# A minibinder against a Nocardiaceae COQ10 START domain protein

The binder covered a patch of the Coenzyme Q-binding protein COQ10 START domain-containing protein from Nocardiaceae, made up of a strand edge, neighboring loops and the start of a helix. The binder itself was a 64-residue minibinder with two helices. All structures and binding effects described here came from computational prediction, with no laboratory measurement.

Target sequence: MSPSIISVVATISDVSADDVFARISDFASFGDHVTMVDYITVTDAPPVDAATYTRSSSWSTHFRGGLLQWIERDTVDITARTVTFEQSSGDLGSFDGRWSVRETADGTVEMAFDAAVDIGIPSMADMLNPVAAQELATGVRQIVDGVFGSKVVSVDTGAAVAGR

Starting binder: MKRRRKVKRYTFRELKKLLQALREQNPDLSDDEFKAIVMAIFDVLEEAARRQEEEEEEEERRAA

Predicted structure:
Amino acid sequence: MSPSIISVVATISDVSADDVFARISDFASFGDHVTMVDYITVTDAPPVDAATYTRSSSWSTHFRGGLLQWIERDTVDITARTVTFEQSSGDLGSFDGRWSVRETADGTVEMAFDAAVDIGIPSMADMLNPVAAQELATGVRQIVDGVFGSKVVSVDTGAAVAGR
Amino acid sequence: MKRRRKVKRYTFRELKKLLQALREQNPDLSDDEFKAIVMAIFDVLEEAARRQEEEEEEEERRAA
């Protein structure tokens, strides 16, 4: 019944907030950096000069020996440096969240990923939603590490929903 | 160009259907017992995918 919560916070050095946001919002490039992404495609080009736009992205990722696949709607806000998304169709019951980027006081950049996932099987939610959340959080960490490499100072995952 | 025998990778959508059926056929299992079975199934699927990748890499090397 209850979705599991995902929280990943990364601190990245020697790069501007705009550059971090440009890279983490470029979903289609993630597969160049990590092997767990089978593919990601984005079907809409950003409009010229728009500060906010929507798009669809199609994801196929490796998950426990199989494929986890979905399509999501993304709302990209360049001024706020957020990508907010929700699954529109796919393998999960629900999957929605936000990528966000901000400057820190120390001159580094913080990227945060916050999401909620429900596999869509109510009788197994307490059992399996935490497993899915942990796998997706691991995927986000791998994406951050792959995209930013040695510029990553730290990656902290918040407590996943304790669903032991 | 060459087509070889492939093990189809399951999507999570397909796996959910199988897990639901398995749960329905085993109503006496506790949640912990069922979770252990699900995790073992994941382990088997991961190993099968890894072996398939190794076999495909071997075939590519021999075909070259």

Each step mutated the best binder so far, the incumbent, and was compared with it.

## The target's Asp91 and Arg64

Step 1 combined p.Arg13Lys in the binder's first helix with p.Glu46Lys in its second. Arg13 had formed a salt bridge with target Asp91, and Glu46 another with target Arg64. The variant ranked lower. Lys13 still touched Asp91 but lost the bridge, while Lys46 only grazed the target, probably repelled by Arg64.

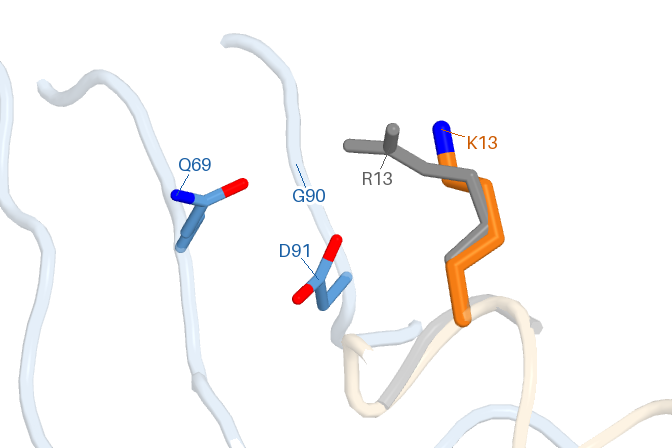
Mutation p.Arg13Lys near Gly90 and Asp91, with the old side chain gray, the new one orange and target residues blue. Throughout, dashed lines are the polar contacts of just the one model drawn; the text follows the consensus of the predictions, so the two can differ.

In step 2, p.Arg13Tyr replaced the same partner of Asp91, and p.Phe42Glu replaced a second-helix ring that lay against target Phe63 and Arg64. This scored far below the incumbent. No reliable pose emerged, plausibly because a charge pair was lost while an acid entered a nonpolar contact.

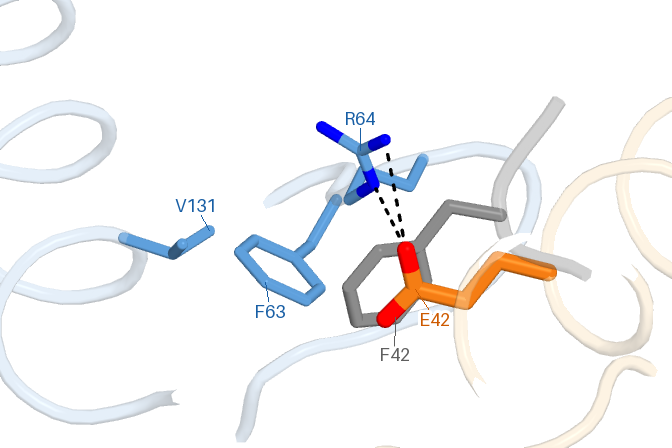
Mutation p.Phe42Glu beside target Phe63, Arg64 and Val131.

Step 3 paired p.Arg13Glu, again opposite Asp91, with p.Leu19Glu, at a first-helix leucine resting on target Met124. The pair was predicted to be severely damaging, and the binder could not be placed with confidence. Glu13 would face a like charge, and Glu19 would be costly to bury against methionine.

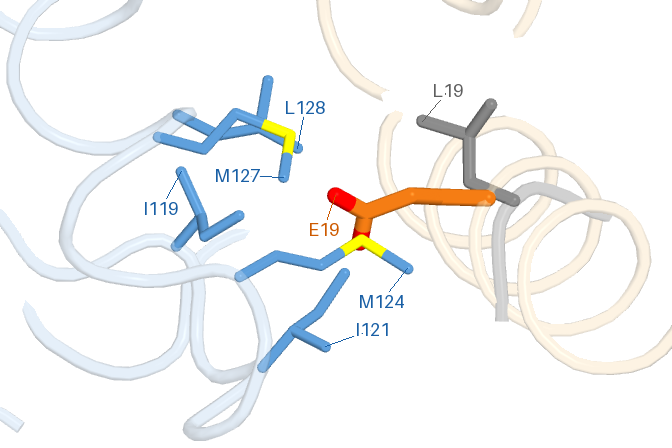
Mutation p.Leu19Glu, laid onto the incumbent's pose, near target Ile121, Met124 and Leu128.

## Around the target's Phe63 and Gly65

Step 4 made p.Phe12Tyr and p.Phe42Trp. Phe12, in the first helix, had nestled among target Phe63, Leu68, Asp91, Leu92 and Ile119, while Phe42 touched Phe63 and Arg64. The change was computed to be unfavorable. Tyr12 lost Phe63 and Leu92, and Trp42 traded Phe63 for Val131, so the larger side chains may have fitted poorly around Phe63.

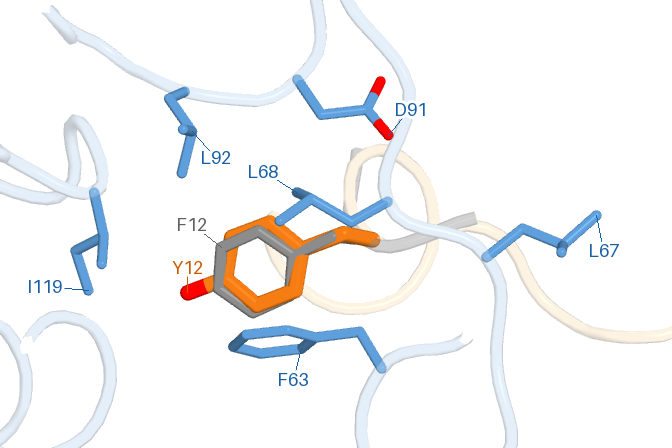
Mutation p.Phe12Tyr among target Phe63, Leu68, Leu92 and Ile119.

Step 5 introduced p.Tyr10Val, at a loop residue whose backbone hydrogen-bonded to that of target Leu67, and p.Glu46Pro, at the partner of Arg64. It scored below the incumbent. Val10 kept the backbone bond, making proline the likelier cause: it gave up the salt bridge and may have distorted the helix, since binder Ala49 also left target Gly65.

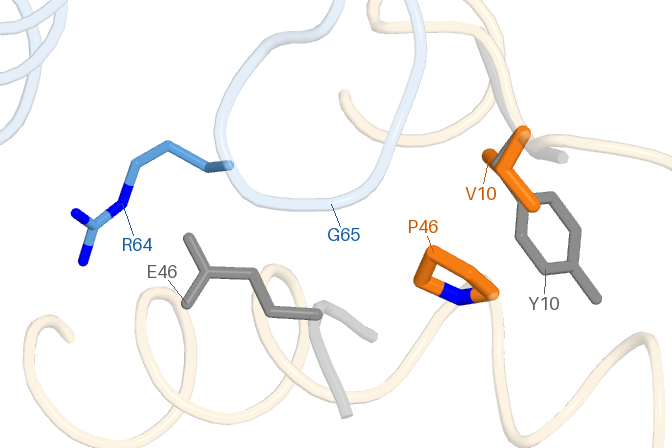
Mutations p.Tyr10Val and p.Glu46Pro, shown with target Arg64 and Gly65.

Step 6 tried p.Leu45Val and p.Glu46Met. Leu45 had only brushed target Arg64 and Gly65, next to the salt bridge made by Glu46. These mutations were expected to reduce affinity. Val45 settled against Gly65 and Met46 against both residues, but nonpolar contact apparently could not replace the charge pair. Binder Phe42 also lost Phe63.

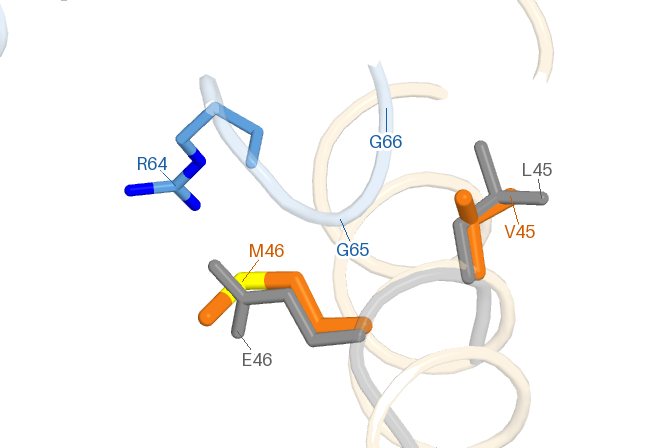
Mutations p.Glu46Met and p.Leu45Val along target Arg64, Gly65 and Gly66.

With p.Phe12His and p.Phe42Gln, step 7 changed both rings that flanked target Phe63. The variant ranked far lower and had no dependable pose. Both replacements were more polar, which probably undermined the hydrophobic center of the interface.

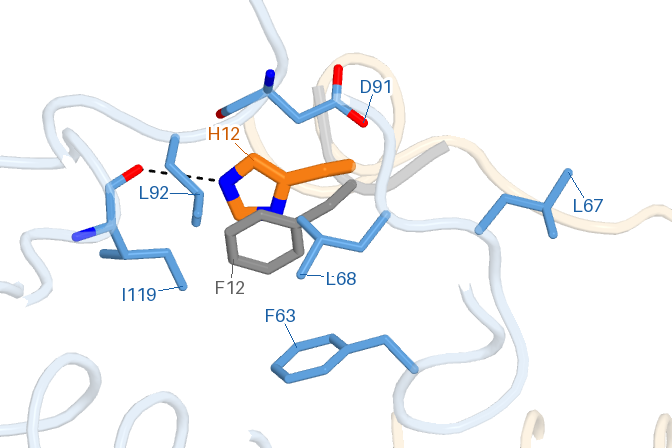
Mutation p.Phe12His near target Phe63, Leu68 and Ile119.

## The target's Ile121 loop and neighboring sites

Step 8 applied p.Lys16Val and p.Gln20Asn to the first helix. Both original residues touched target Ile121, and Lys16 also hydrogen-bonded to the backbone of Asp91 and Ile119. The result ranked lower. Val16 kept Ile121 but had no amine for those bonds, and the shorter Asn20 hardly reached the target. Losing the lysine's bridge between two loops was a likely cost.

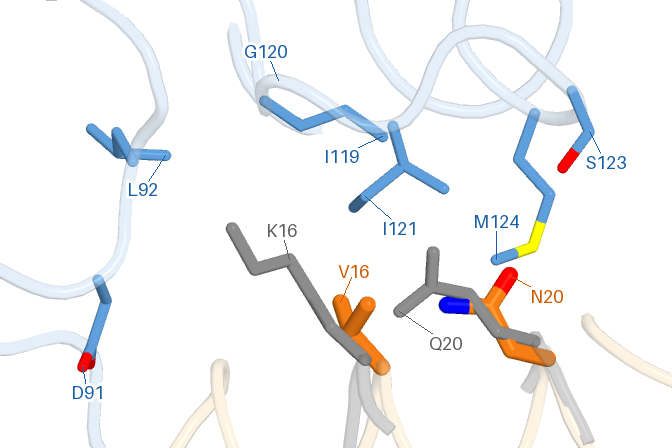
Mutations p.Lys16Val and p.Gln20Asn near target Asp91, Ile119 and Ile121.

In step 9, p.Leu19Lys and p.Gln20Arg altered the contacts with target Met124 and Ile121, respectively. They were computed to be strongly unfavorable, leaving the pose uncertain. Together with step 3, this suggested that charge of either sign suited this greasy stretch poorly.

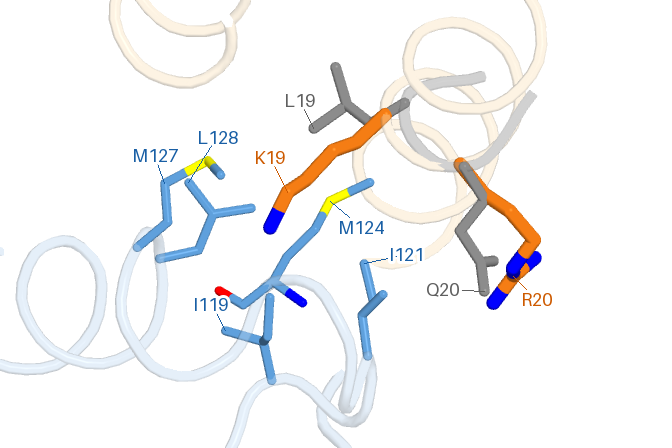
Mutations p.Leu19Lys and p.Gln20Arg, laid onto the incumbent's pose, near target Ile121 and Met124.

Step 10 combined p.Phe12Leu, in the patch around target Phe63, with p.Leu19Ile, against Met124. The pair was predicted to be tolerated, ranking about level with the incumbent, which stayed. Leu12 lost Phe63 and Leu92 but held Leu68, Asp91 and Ile119, and Ile19 still met Met124. Staying hydrophobic seemed sufficient at both positions.

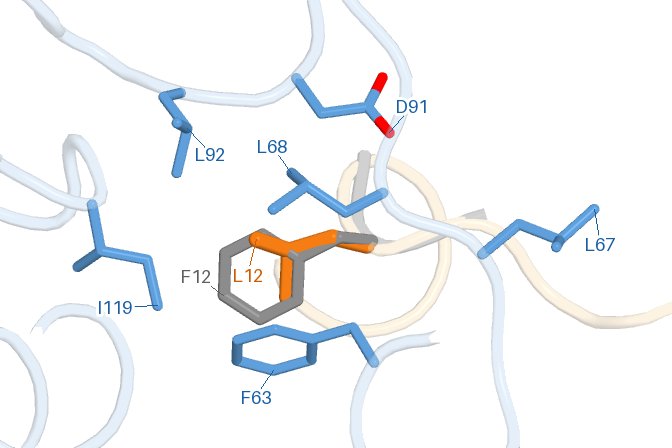
Mutation p.Phe12Leu among target Phe63, Leu68, Asp91 and Ile119.

Step 11 brought p.Gln20Val, opposite target Ile121, and p.Leu45Gln, at the leucine that skimmed Arg64 and Gly65. This was expected to enhance affinity, and the variant became the incumbent. Val20 offered Ile121 a nonpolar partner, while Gln45 hydrogen-bonded to the Arg64 backbone and lay against Gly65. Binder Arg13 also gained a bond to the backbone of target Gly90. An amide plausibly suited the exposed loop backbone better than leucine, though either mutation could have driven the gain.

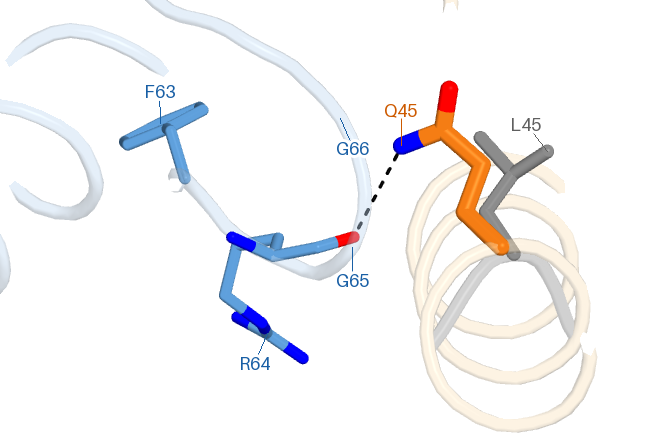
Mutation p.Leu45Gln beside target Arg64, Gly65 and Gly66.

Step 12 revisited p.Phe12Leu at the Phe63 patch, now with p.Glu56Ile, far along the second helix and without any steady target contact. It scored above the incumbent, and both mutations were carried forward. This time Leu12 retained Phe63, while binder Arg9 exchanged its hydrogen bond to target His62 for one to the Gly65 backbone and leaned on His62 and Gly66. Ile56 made no lasting contact either, and the contacts did not settle which mutation helped.

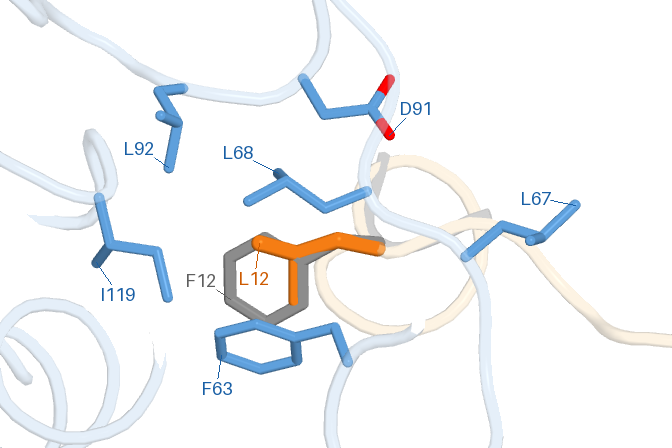
Mutation p.Phe12Leu with target Phe63, Leu67, Leu68 and Ile119.

## The target's Met127 side and strand edge

Step 13 joined p.Arg13Lys, at the Asp91 salt bridge, to p.Lys35Leu, at a second-helix residue touching target Met127. The ranking was essentially unchanged, so neither was kept. Leu35 maintained its contact, and Lys13 again touched Asp91 without bridging. That bridge therefore looked dispensable here, pointing to p.Glu46Lys as the main problem in step 1.

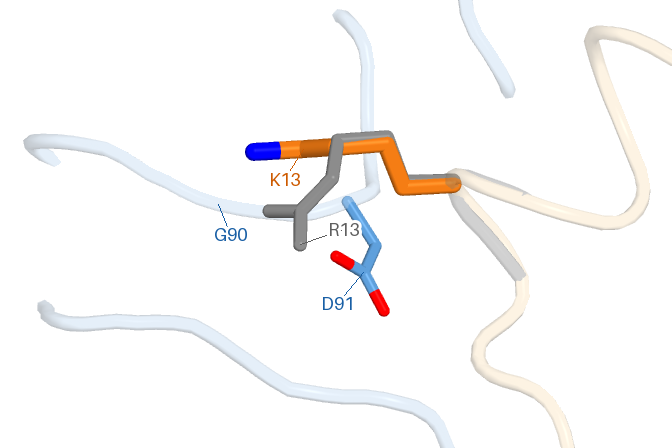
Mutation p.Arg13Lys near target Gly90 and Asp91.

Step 14 tested p.Leu19Ile, against target Met124, with p.Ala21Lys, at a first-helix position lacking steady target contact. It scored about the same, and the incumbent remained. Ile19 preserved the Met124 contact and Lys21 stayed clear of the interface, which probably explained the indifference.

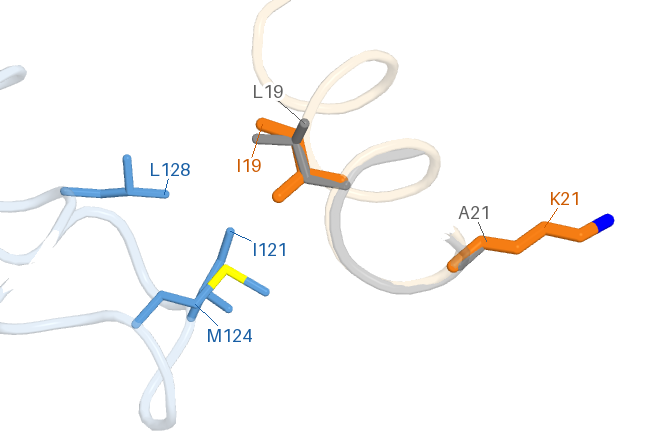
Mutations p.Leu19Ile and p.Ala21Lys, shown with target Ile121, Met124 and Leu128.

In step 15, p.Lys35Met and p.Glu46Met replaced the partners of target Met127 and Arg64. The combination was predicted to be damaging. Met35 added contact with Leu128, but Met46 lay on Arg64 without a salt bridge, and binder Arg9 lost its bond to Gly65. Every variant lacking Glu46 had ranked lower, implicating the charge pair, although each carried another mutation too.

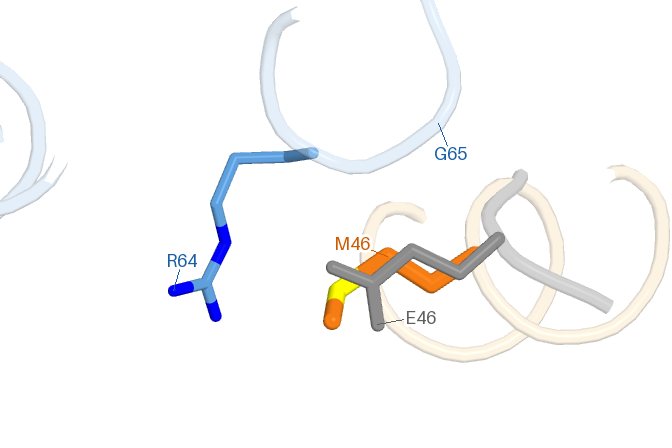
Mutation p.Glu46Met beside target Arg64 and Gly65.

Step 16 made p.Leu12Asp, where leucine touched target Phe63, Leu68, Asp91 and Ile119, and p.Arg13Tyr, at the Asp91 bridge. The variant scored far below the incumbent and yielded no trustworthy pose. It probably suffered from burying an acid near Asp91 while removing the neighboring positive charge.

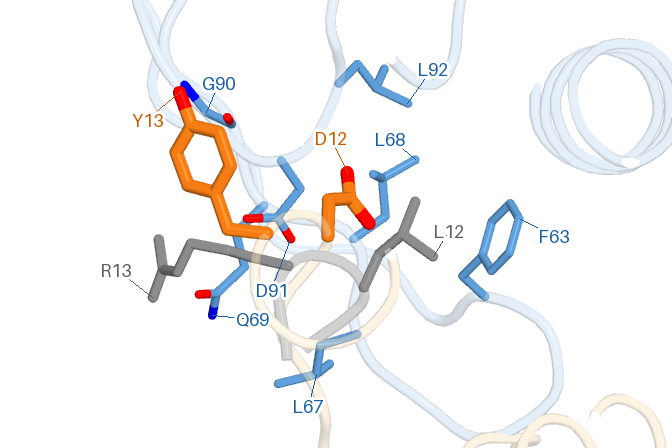
Mutations p.Leu12Asp and p.Arg13Tyr, laid onto the incumbent's pose, near target Phe63, Leu68 and Asp91.

Step 17 paired p.Tyr10Pro, at the backbone link to target Leu67, with p.Lys35Leu, against Met127. The effect was computed to be roughly neutral, and the incumbent stood. Both contacts survived. Proline has no backbone NH, so the bond at position 10 presumably used its carbonyl, with little need for the tyrosine ring.

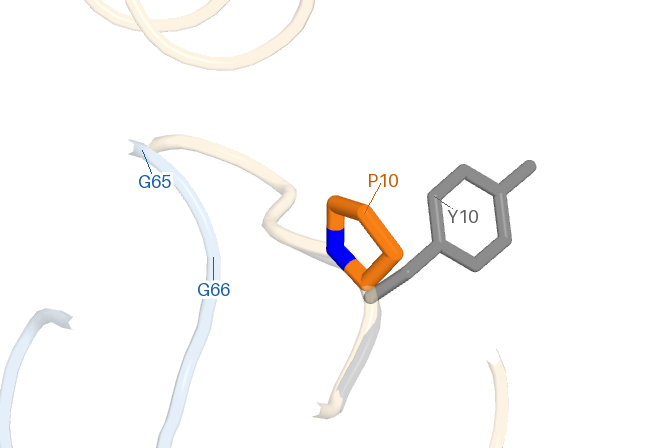
Mutation p.Tyr10Pro near target Gly65 and Gly66.

Step 18 combined p.Arg9Lys with p.Leu19Ile. Loop residue Arg9 had lain across target His62, Gly66 and Leu67 and bonded to the Gly65 backbone, while Leu19 touched Met124. This ranked lower. Lys9 hydrogen-bonded to His62 and kept Leu67 but lost both glycines. Since Ile19 had appeared in two neutral variants, the loss of arginine's broad guanidinium group was the likelier cause.

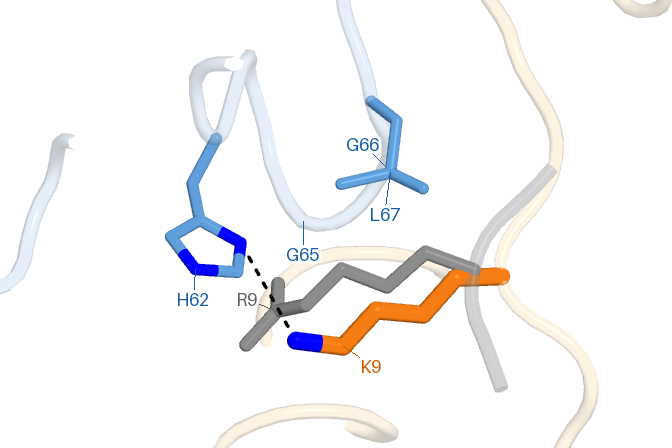
Mutation p.Arg9Lys beside target His62, Gly65, Gly66 and Leu67.

## What this target wants from a binder

The best design came from step 12 and carried p.Phe12Leu, p.Gln20Val, p.Leu45Gln and p.Glu56Ile. It ranked far higher than the starting binder, with a confidently predicted interface.

Final binder: MKRRRKVKRYTLRELKKLLVALREQNPDLSDDEFKAIVMAIFDVQEEAARRQEEEIEEEERRAA

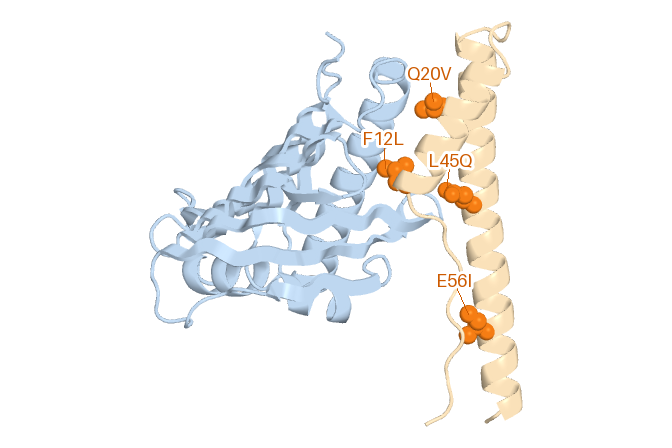
The final complex, with the target pale blue, the binder pale orange and the side chains that differ from the start as orange spheres.

The predictions favored a hydrophobic center: leucine or phenylalanine at binder position 12 and phenylalanine at 42 around target Phe63, leucine or isoleucine at 19 against Met124, and valine at 20 against Ile121. Around it, they favored binder Glu46 paired with target Arg64, and Arg9, Lys16 and Gln45 bonding to the target's backbone. Position 13 accepted arginine or lysine opposite Asp91, while positions 10 and 35 were more forgiving, provided the backbone pairing with Leu67 and the contact with Met127 persisted.

The predictions argued against polar or charged residues at binder positions 12, 19 and 42, enlarging the rings at 12 and 42, and losing the positive charge at 13 or the negative charge at 46. Because mutations always came in pairs, each preference remained an inference.